# Shaping a minibinder against a lipoyl-binding domain protein

The target was a lipoyl-binding domain-containing protein from an unclassified Acidobacteriota bacterium, possibly just one domain of it.

Target sequence: MIHLRCGEERFEVHLREGAGGVEVAVRGQVFRFSVAEAGAGAFAVTNGRRGDTLHLVREGNAVHLFWRGAAYALTEERESSRAAHRHDPGTLEAPMPGRVVAVRVVPGQRVSKGEDMLVVEAMKMENALRAPRAGIVRAIHVAAGDMVAPGRPLVEIEAGAGPQ

Starting sequence of the 91-residue binder: GPSEEEIIAALVPIIIRSYPKFDLVKFSSEENQELFDALGPIFAKAAGKKGKPKNRGAIKFSPEQSEQMHAAFSEIMEKIYKEKKKKAKKQ

A model of the two together, with the target as the first chain:
Amino acid sequence: MIHLRCGEERFEVHLREGAGGVEVAVRGQVFRFSVAEAGAGAFAVTNGRRGDTLHLVREGNAVHLFWRGAAYALTEERESSRAAHRHDPGTLEAPMPGRVVAVRVVPGQRVSKGEDMLVVEAMKMENALRAPRAGIVRAIHVAAGDMVAPGRPLVEIEAGAGPQ
Amino acid sequence: GPSEEEIIAALVPIIIRSYPKFDLVKFSSEENQELFDALGPIFAKAAGKKGKPKNRGAIKFSPEQSEQMHAAFSEIMEKIYKEKKKKAKKQ
Repeated sequence: MIHLRCGEERFEVHLREGAGGVEVAVRGQVFRFSVAEAGAGAFAVTNGRRGDTLHLVREGNAVHLFWRGAAYALTEERESSRAAHRHDPGTLEAPMPGRVVAVRVVPGQRVSKGEDMLVVEAMKMENALRAPRAGIVRAIHVAAGDMVAPGRPLVEIEAGAGPQ
Repeated sequence: GPSEEEIIAALVPIIIRSYPKFDLVKFSSEENQELFDALGPIFAKAAGKKGKPKNRGAIKFSPEQSEQMHAAFSEIMEKIYKEKKKKAKKQ
């Protein structure tokens, strides 16, 4: 069983070999796809009726893909880190690869849930990364100018001192 | 029917299992910057003029932007993979 995260959603993905190839089950639905490499990071994907080209880049446990006119960022969560798979409410992580533009907090600062803590530029877009919970900033692992990627902890918040 | 995110979640493991050598490609900070420089203008246009972040799993593109993205992605990925294979053989 494989655990994937896409945005705020998590998926448990079950692979099974069958006589006709690989079957994949996600949330009770079964998928069968044929995949052929079409170039570096490019894959021709078909289910027997429709064929599409998918581009995929993997960096550590992060997966970025472009498919059917949309770009997606997913994180593969490993079994040995199951505790981290249940979204740690005190750890802010990058949702996608990017560059830190600004750090708006300092260690020891009290923050409320939803308070801006970092600004990350990703693919020419600025993203404000917000406190996932109220608390005290215990650690900041990045500085302005740093490149970051999904799965890298950026800021740790210790619960208990915030307004909520 | 299934959502796009469910379909994507199914596709990723199939690709990784079918092409395990793909898991060996890792991007350095410099390679990530090169990727952003190649793709960034296309993403910025698709996301809108202000570049507002969308805290969603997907960025949607027009057909023209999709063709530009496909071409740019193919070109930069071929370059990066070629450089990585060359360096890996020397070491």

The site consisted mostly of β-strands. The binder's first helix lay against hydrophobic target residues such as Phe33, Leu54, Leu65 and Trp67. The following loop passed the target's Val57 and Arg58, a short binder strand paired with its Ala71, and the third helix covered its His55 and Phe66.

Every structure and outcome here came from computer prediction, with nothing measured in a laboratory. Each step made several changes to the running best, at first the starting design.

## 1. Arg17Val + Phe61Ala

With Arg17Val + Phe61Ala, predicted affinity fell. The binder's Arg17 had touched the target's Leu15, while its Phe61 had rested against target residues Phe66, Gly69, Ala70 and Ala71. The variant could not be placed reliably, so its own contacts were unknown. Losing the aromatic ring was a plausible cost, though the two changes could not be separated.

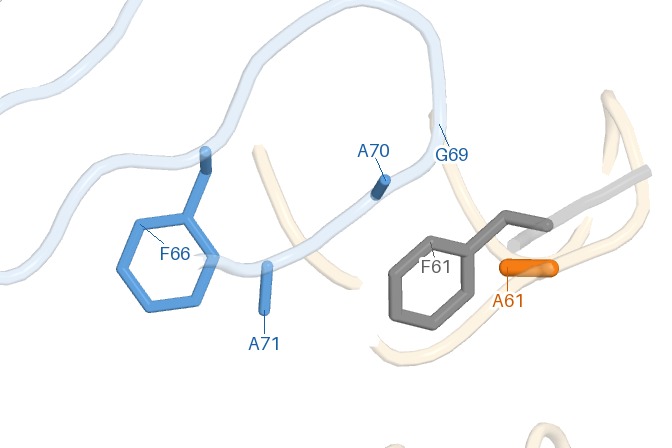
Phe61Ala beside target residues Phe66, Gly69, Ala70 and Ala71, with the old side chain gray, the new one orange and the target's residues blue. Throughout, dashed lines are the polar contacts of just the one model drawn; the text goes by what most predictions agree on, which may be fewer bonds.

## 2. Glu5Tyr + Ala44Glu + Ser66Lys

Glu5Tyr + Ala44Glu + Ser66Lys ranked worse, and its position on the target was uncertain. In the binder, Glu5 had leaned on the target's Phe11, Ser66 had grazed the target's Phe66 and Gly69, and Ala44 had lacked a lasting partner. Such light contacts did not explain the decline.

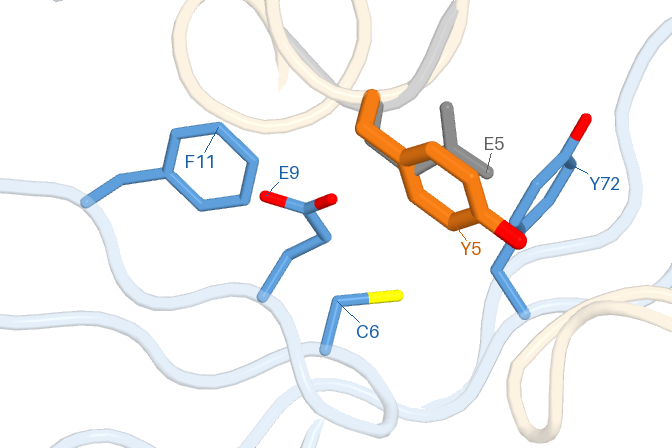
Glu5Tyr with target residues Cys6, Glu9, Phe11 and Tyr72.

## 3. Ile15Tyr + Phe61Val

The modelled interaction got weaker with Ile15Tyr + Phe61Val, and no dependable complex emerged. The binder's Ile15 had nestled among the target's Val35, Phe43, Leu54 and Leu56. Tyrosine may have been too bulky and polar there, while binder position 61 again lost its ring.

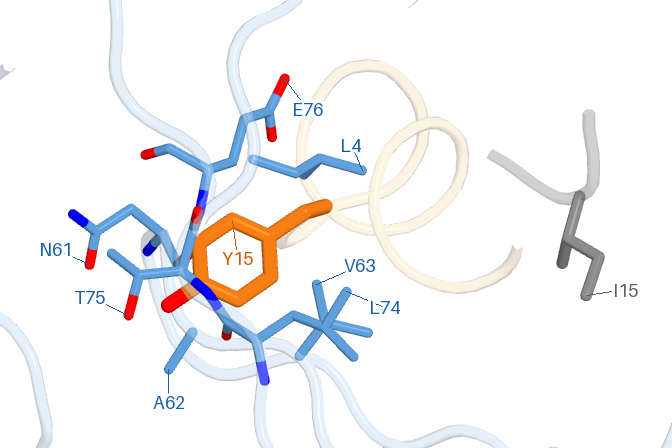
Ile15Tyr, with the variant laid onto the earlier design's pose, near target residues Leu4, Val63 and Leu74.

## 4. Leu11Met + Ala58Asp + Phe61Met

Leu11Met + Ala58Asp + Phe61Met was predicted to bind worse, in no clear orientation. The binder's Leu11 had fitted against the target's Phe33, Val45, Leu54 and Trp67, and its Ala58 against Tyr72. Aspartate put a charge beside that tyrosine, and flexible methionines may have fitted less snugly than leucine and phenylalanine.

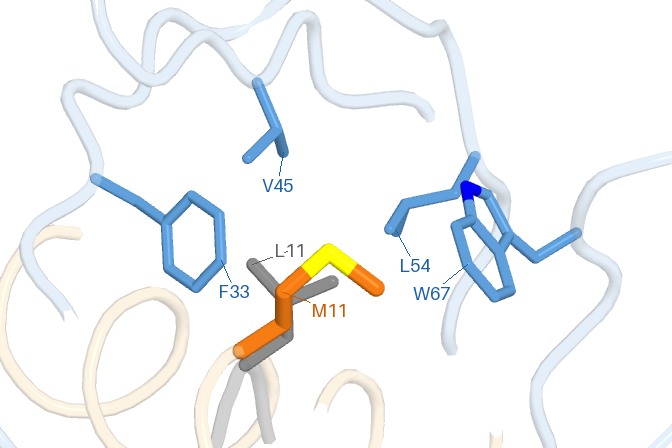
Leu11Met among target residues Phe33, Val45, Leu54 and Trp67.

## 5. Pro2Asp + Phe43Glu + Met69Ile

Predicted affinity dropped with Pro2Asp + Phe43Glu + Met69Ile. The binder's Pro2 had met the target's Gln29 and Phe31, with Phe43 against target Ala71 and Met69 against target Phe66. The new arrangement was unresolved, but carboxylates would be costly to bury where nonpolar side chains had sat.

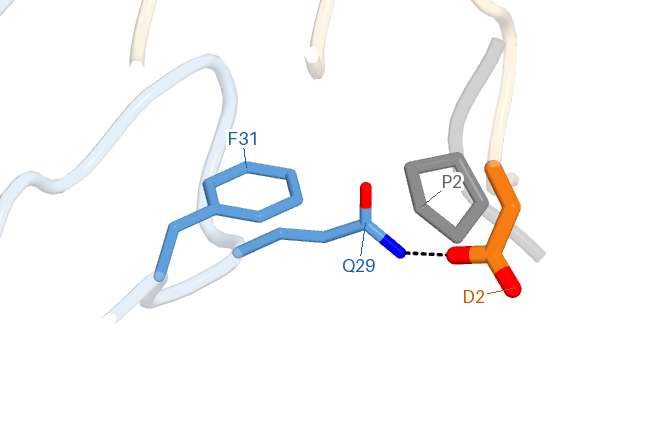
Pro2Asp beside the target's Gln29 and Phe31.

## 6. Val12Trp + Phe22Leu + Phe36Tyr

Val12Trp + Phe22Leu + Phe36Tyr weakened the modelled interaction and left the binding mode in doubt. The binder's small Val12 had touched the target's Val63, Leu65 and Leu74, where tryptophan may have lacked room. Binder Phe22 had covered target Phe43 and Leu56 through Arg58, whereas binder Phe36 had made no consistent contact.

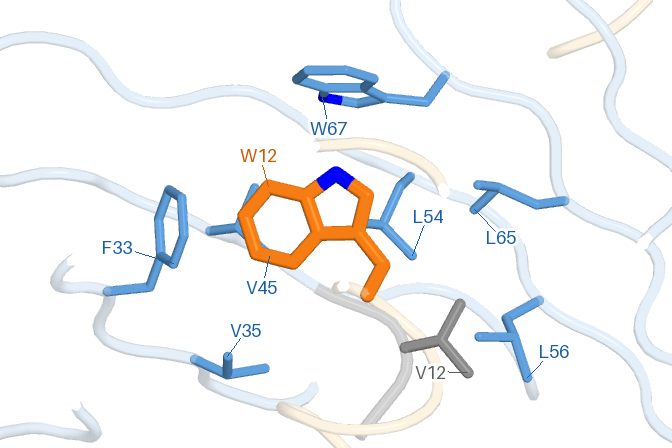
Val12Trp with target residues including Phe33, Leu54, Leu65 and Trp67.

## 7. Ala10Lys + Ile59Tyr

Ala10Lys + Ile59Tyr was predicted to diminish binding, and gave no trustworthy placement. The binder's Ala10 had faced the target's Val24 and Phe31, an unwelcoming spot for a long, charged side chain. Binder Ile59 had touched target Met125 and hydrogen-bonded, backbone to backbone, with target Ala71. Tyrosine might have crowded that pairing.

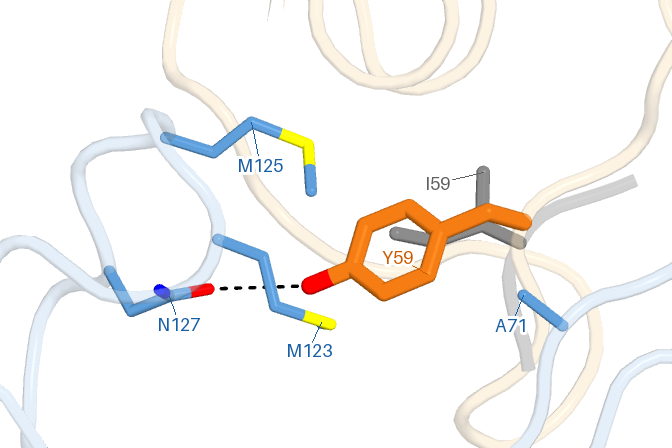
Ile59Tyr near target residues Ala71, Met123, Met125 and Asn127.

## 8. Glu6Arg + Leu11Phe + Phe22Ala

The design carrying Glu6Arg + Leu11Phe + Phe22Ala ranked worse and had no well-defined fit. The binder's Glu6 had formed a salt bridge with the target's Arg27 and a hydrogen bond with its Gln29. Arginine would bring like charges together. Crowding at binder position 11, or lost surface at 22, could also have contributed.

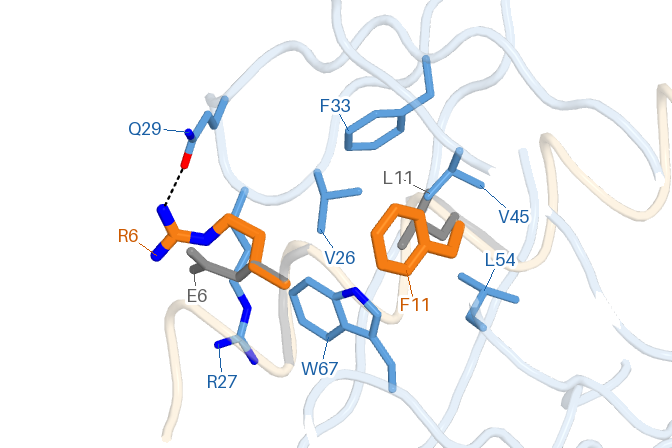
Glu6Arg and Leu11Phe with target residues including Arg27, Gln29, Phe33 and Trp67.

## 9. Glu6Ile + Phe73Ser + Tyr81Trp

For Glu6Ile + Phe73Ser + Tyr81Trp, predicted affinity went down, with no convincing complex to inspect. Isoleucine could not keep the salt bridge to the target's Arg27. In the binder's third helix, Phe73 had covered target His55 and Val57, and Tyr81 had touched target Ala40. Serine would probably leave much of the former patch bare.

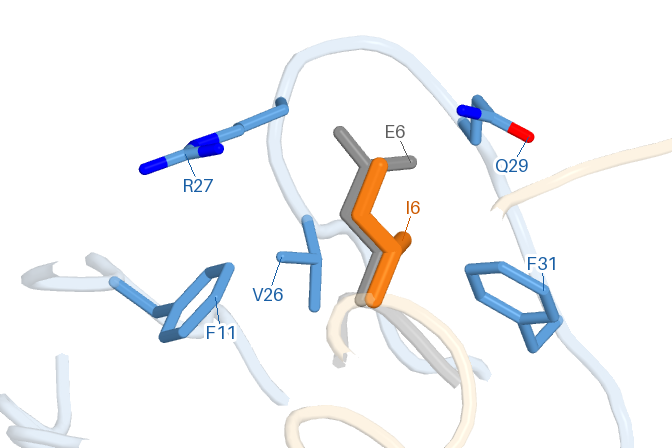
Glu6Ile with target residues Phe11, Val26, Arg27, Gln29 and Phe31.

## 10. Glu5Lys + Ala9Ser + Val25Ile

Glu5Lys + Ala9Ser + Val25Ile left predicted affinity about the same, and the changes were not kept. The binder's Lys5 still touched the target's Phe11, and added a contact with its Cys6 and a salt bridge to its Glu9. Binder Ser9 met that phenylalanine as alanine had, while Ile25 lost valine's faint contact with target Arg58. An exposed salt bridge competes with water, which may explain why it brought no net gain.

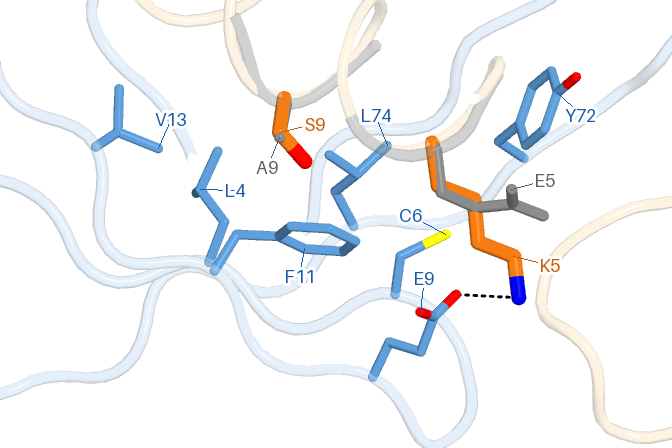
Ala9Ser and Glu5Lys near target residues including Cys6, Glu9 and Phe11.

## 11. Val12Arg + Asn55Gln

Val12Arg + Asn55Gln was predicted to bind worse, and its placement was unreliable. The binder's Asn55 had held no regular contact, so suspicion fell on Arg12, a large, charged residue facing the target's Val63, Leu65 and Leu74. Together with step 6, this suggested limited room there.

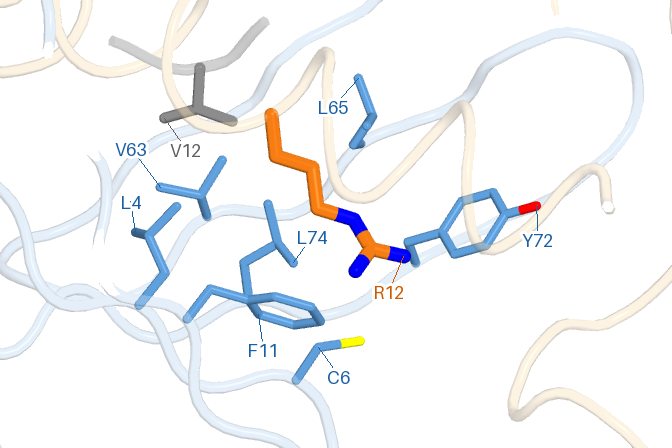
Val12Arg with target residues including Leu4, Val63, Leu65 and Leu74.

## 12. Glu4Tyr + Phe27Lys + Phe36Trp

Glu4Tyr + Phe27Lys + Phe36Trp made the modelled interaction weaker, without a settled orientation. The binder's Glu4 had hydrogen-bonded to the target's Tyr72, and its Phe27 had lain against target Val57. Lysine may have suited that nonpolar neighbor poorly. Earlier contacts offered no clue about binder position 36.

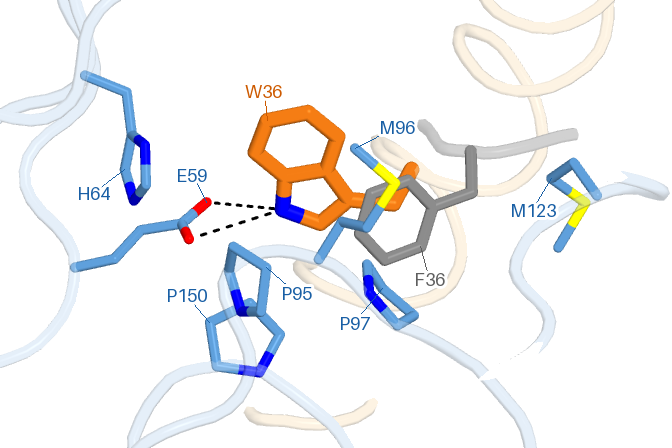
Phe36Trp near target residues including Glu59, His64, Pro97 and Met123.

## 13. Asp23Ser + Gly40Leu + Ser66Leu

Asp23Ser + Gly40Leu + Ser66Leu ranked worse, and where it sat was unclear. Serine removed the charge behind the binder's salt bridge to target Arg58. Binder Gly40 had only brushed target Lys124, much as Ser66 had brushed target Phe66 and Gly69. Leucines may have been too large for those spaces.

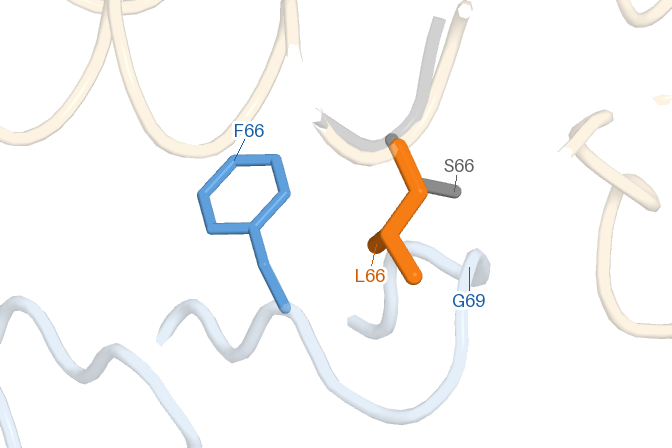
Ser66Leu beside the target's Phe66 and Gly69.

## 14. Ile8Val + Phe27Leu + Asn32Leu

With Ile8Val + Phe27Leu + Asn32Leu, predicted affinity rose sharply, and this became the running best. The binder's Val8 kept isoleucine's target partners, Leu65, Trp67, Tyr72 and Leu74. Its Leu27 stayed against target Val57 and gained a backbone hydrogen bond with target Arg58. Its Leu32 gave up asparagine's hydrogen bond to target Glu59 and instead lay against that residue and His64.

The binder's Asp23 lost its salt bridge and gained a hydrogen bond with target Glu37, so that bridge appeared dispensable. Better seating of the loop against the target's strand may have driven the gain, though no change was tested alone.

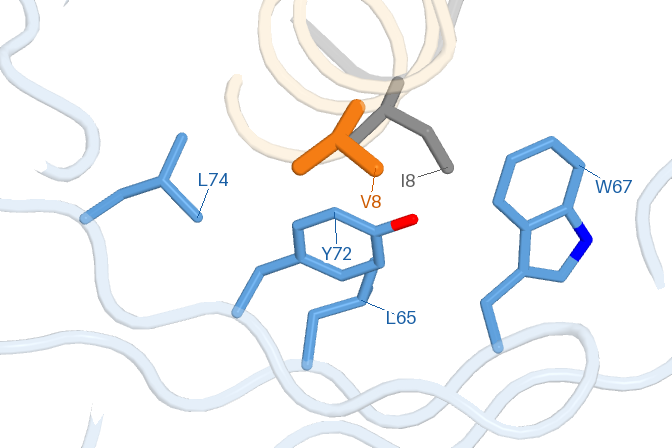
Ile8Val among target residues Leu65, Trp67, Tyr72 and Leu74.

## 15. Val25Leu + Ile59Val + Phe73Trp

Val25Leu + Ile59Val + Phe73Trp was predicted to boost binding, and all three were carried forward. The binder shifted on the target. Its Leu25 exchanged target Ala40 and Val57 for Phe43 and Leu56, keeping a backbone bond to Arg58 that valine had by then acquired. Binder Val59 lost contact with target Met125 but restored the backbone pairing with Ala71.

Binder Trp73 retained the target's His55, Val57 and Phe66, left Gly41 and reached Leu65. A broad ring seemed to suit this surface, consistent with the decline when serine was tried, but the credit remained shared.

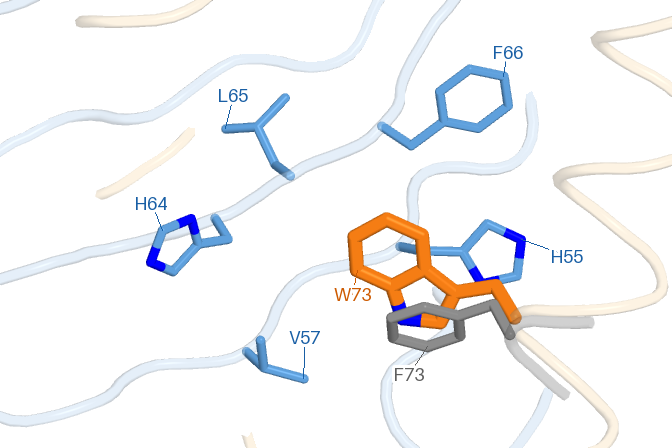
Phe73Trp, with the old binder laid onto the new pose, beside target residues His55, Val57, His64, Leu65 and Phe66.

## 16. Pro13Tyr + Ala58Val

The modelled interaction got stronger with Pro13Tyr + Ala58Val, and both were kept. The binder's Tyr13 preserved proline's contacts with target Val13, Leu15 and Val24, and extended to Met1, Ile2 and His14. Tyrosine offered more surface, and also a backbone NH that proline cannot supply to a helix. Binder Val58, a natural strand residue, touched target Tyr72 as alanine had. Either change could have helped, and the gain came despite losing the hydrogen bond from binder Glu4 to that tyrosine.

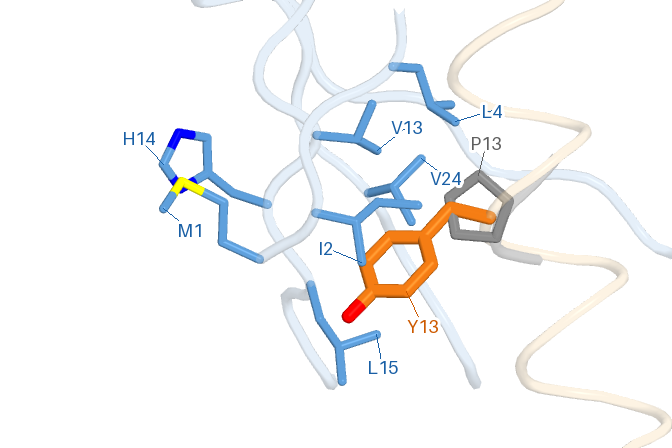
Pro13Tyr with target residues including Met1, Ile2, Val13, His14, Leu15 and Val24.

## What the predictions favor

The best design combined the changes from steps 14, 15 and 16. It ranked far better than the start and had a confidently modelled interface.

Final sequence: GPSEEEIVAALVYIIIRSYPKFDLLKLSSEELQELFDALGPIFAKAAGKKGKPKNRGVVKFSPEQSEQMHAAWSEIMEKIYKEKKKKAKKQ

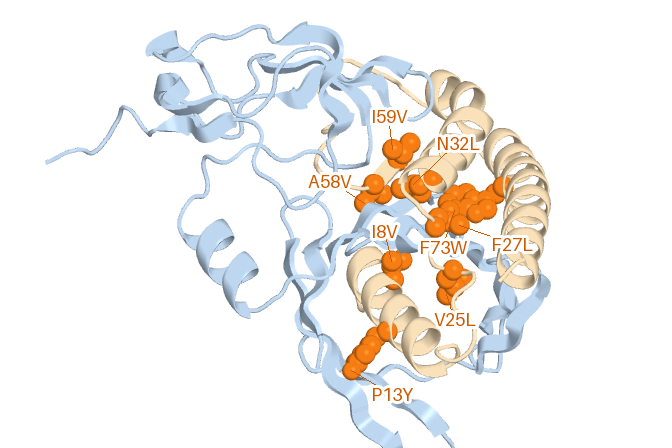
The whole final complex, with the target pale blue, the binder pale orange and side chains that differ from the start as orange spheres.

The predictions favored a hydrophobic first helix, with binder Val8, Leu11, Val12 and Ile15 against the target's nonpolar strands and Tyr13 spread over its N-terminal residues. Binder Glu6 kept its negative charge opposite target Arg27.

They also favored backbone pairing backed by aliphatic side chains: binder Leu25 and Leu27 along target Arg58, with Leu32 nearby, and binder Val58 and Val59 along target Ala71 and Tyr72. The surface around target Phe66 appeared to want aromatic rings at binder positions 61 and 73.

Because changes came in groups, the warnings are inferences. The predictions argued against bulk at binder positions 12, 15 and 59, against charge at 10, 12, 27, 43 and 58, and against stripping the rings from 61 and 73. Overall, they favored close nonpolar fit and backbone hydrogen bonds over extra surface salt bridges.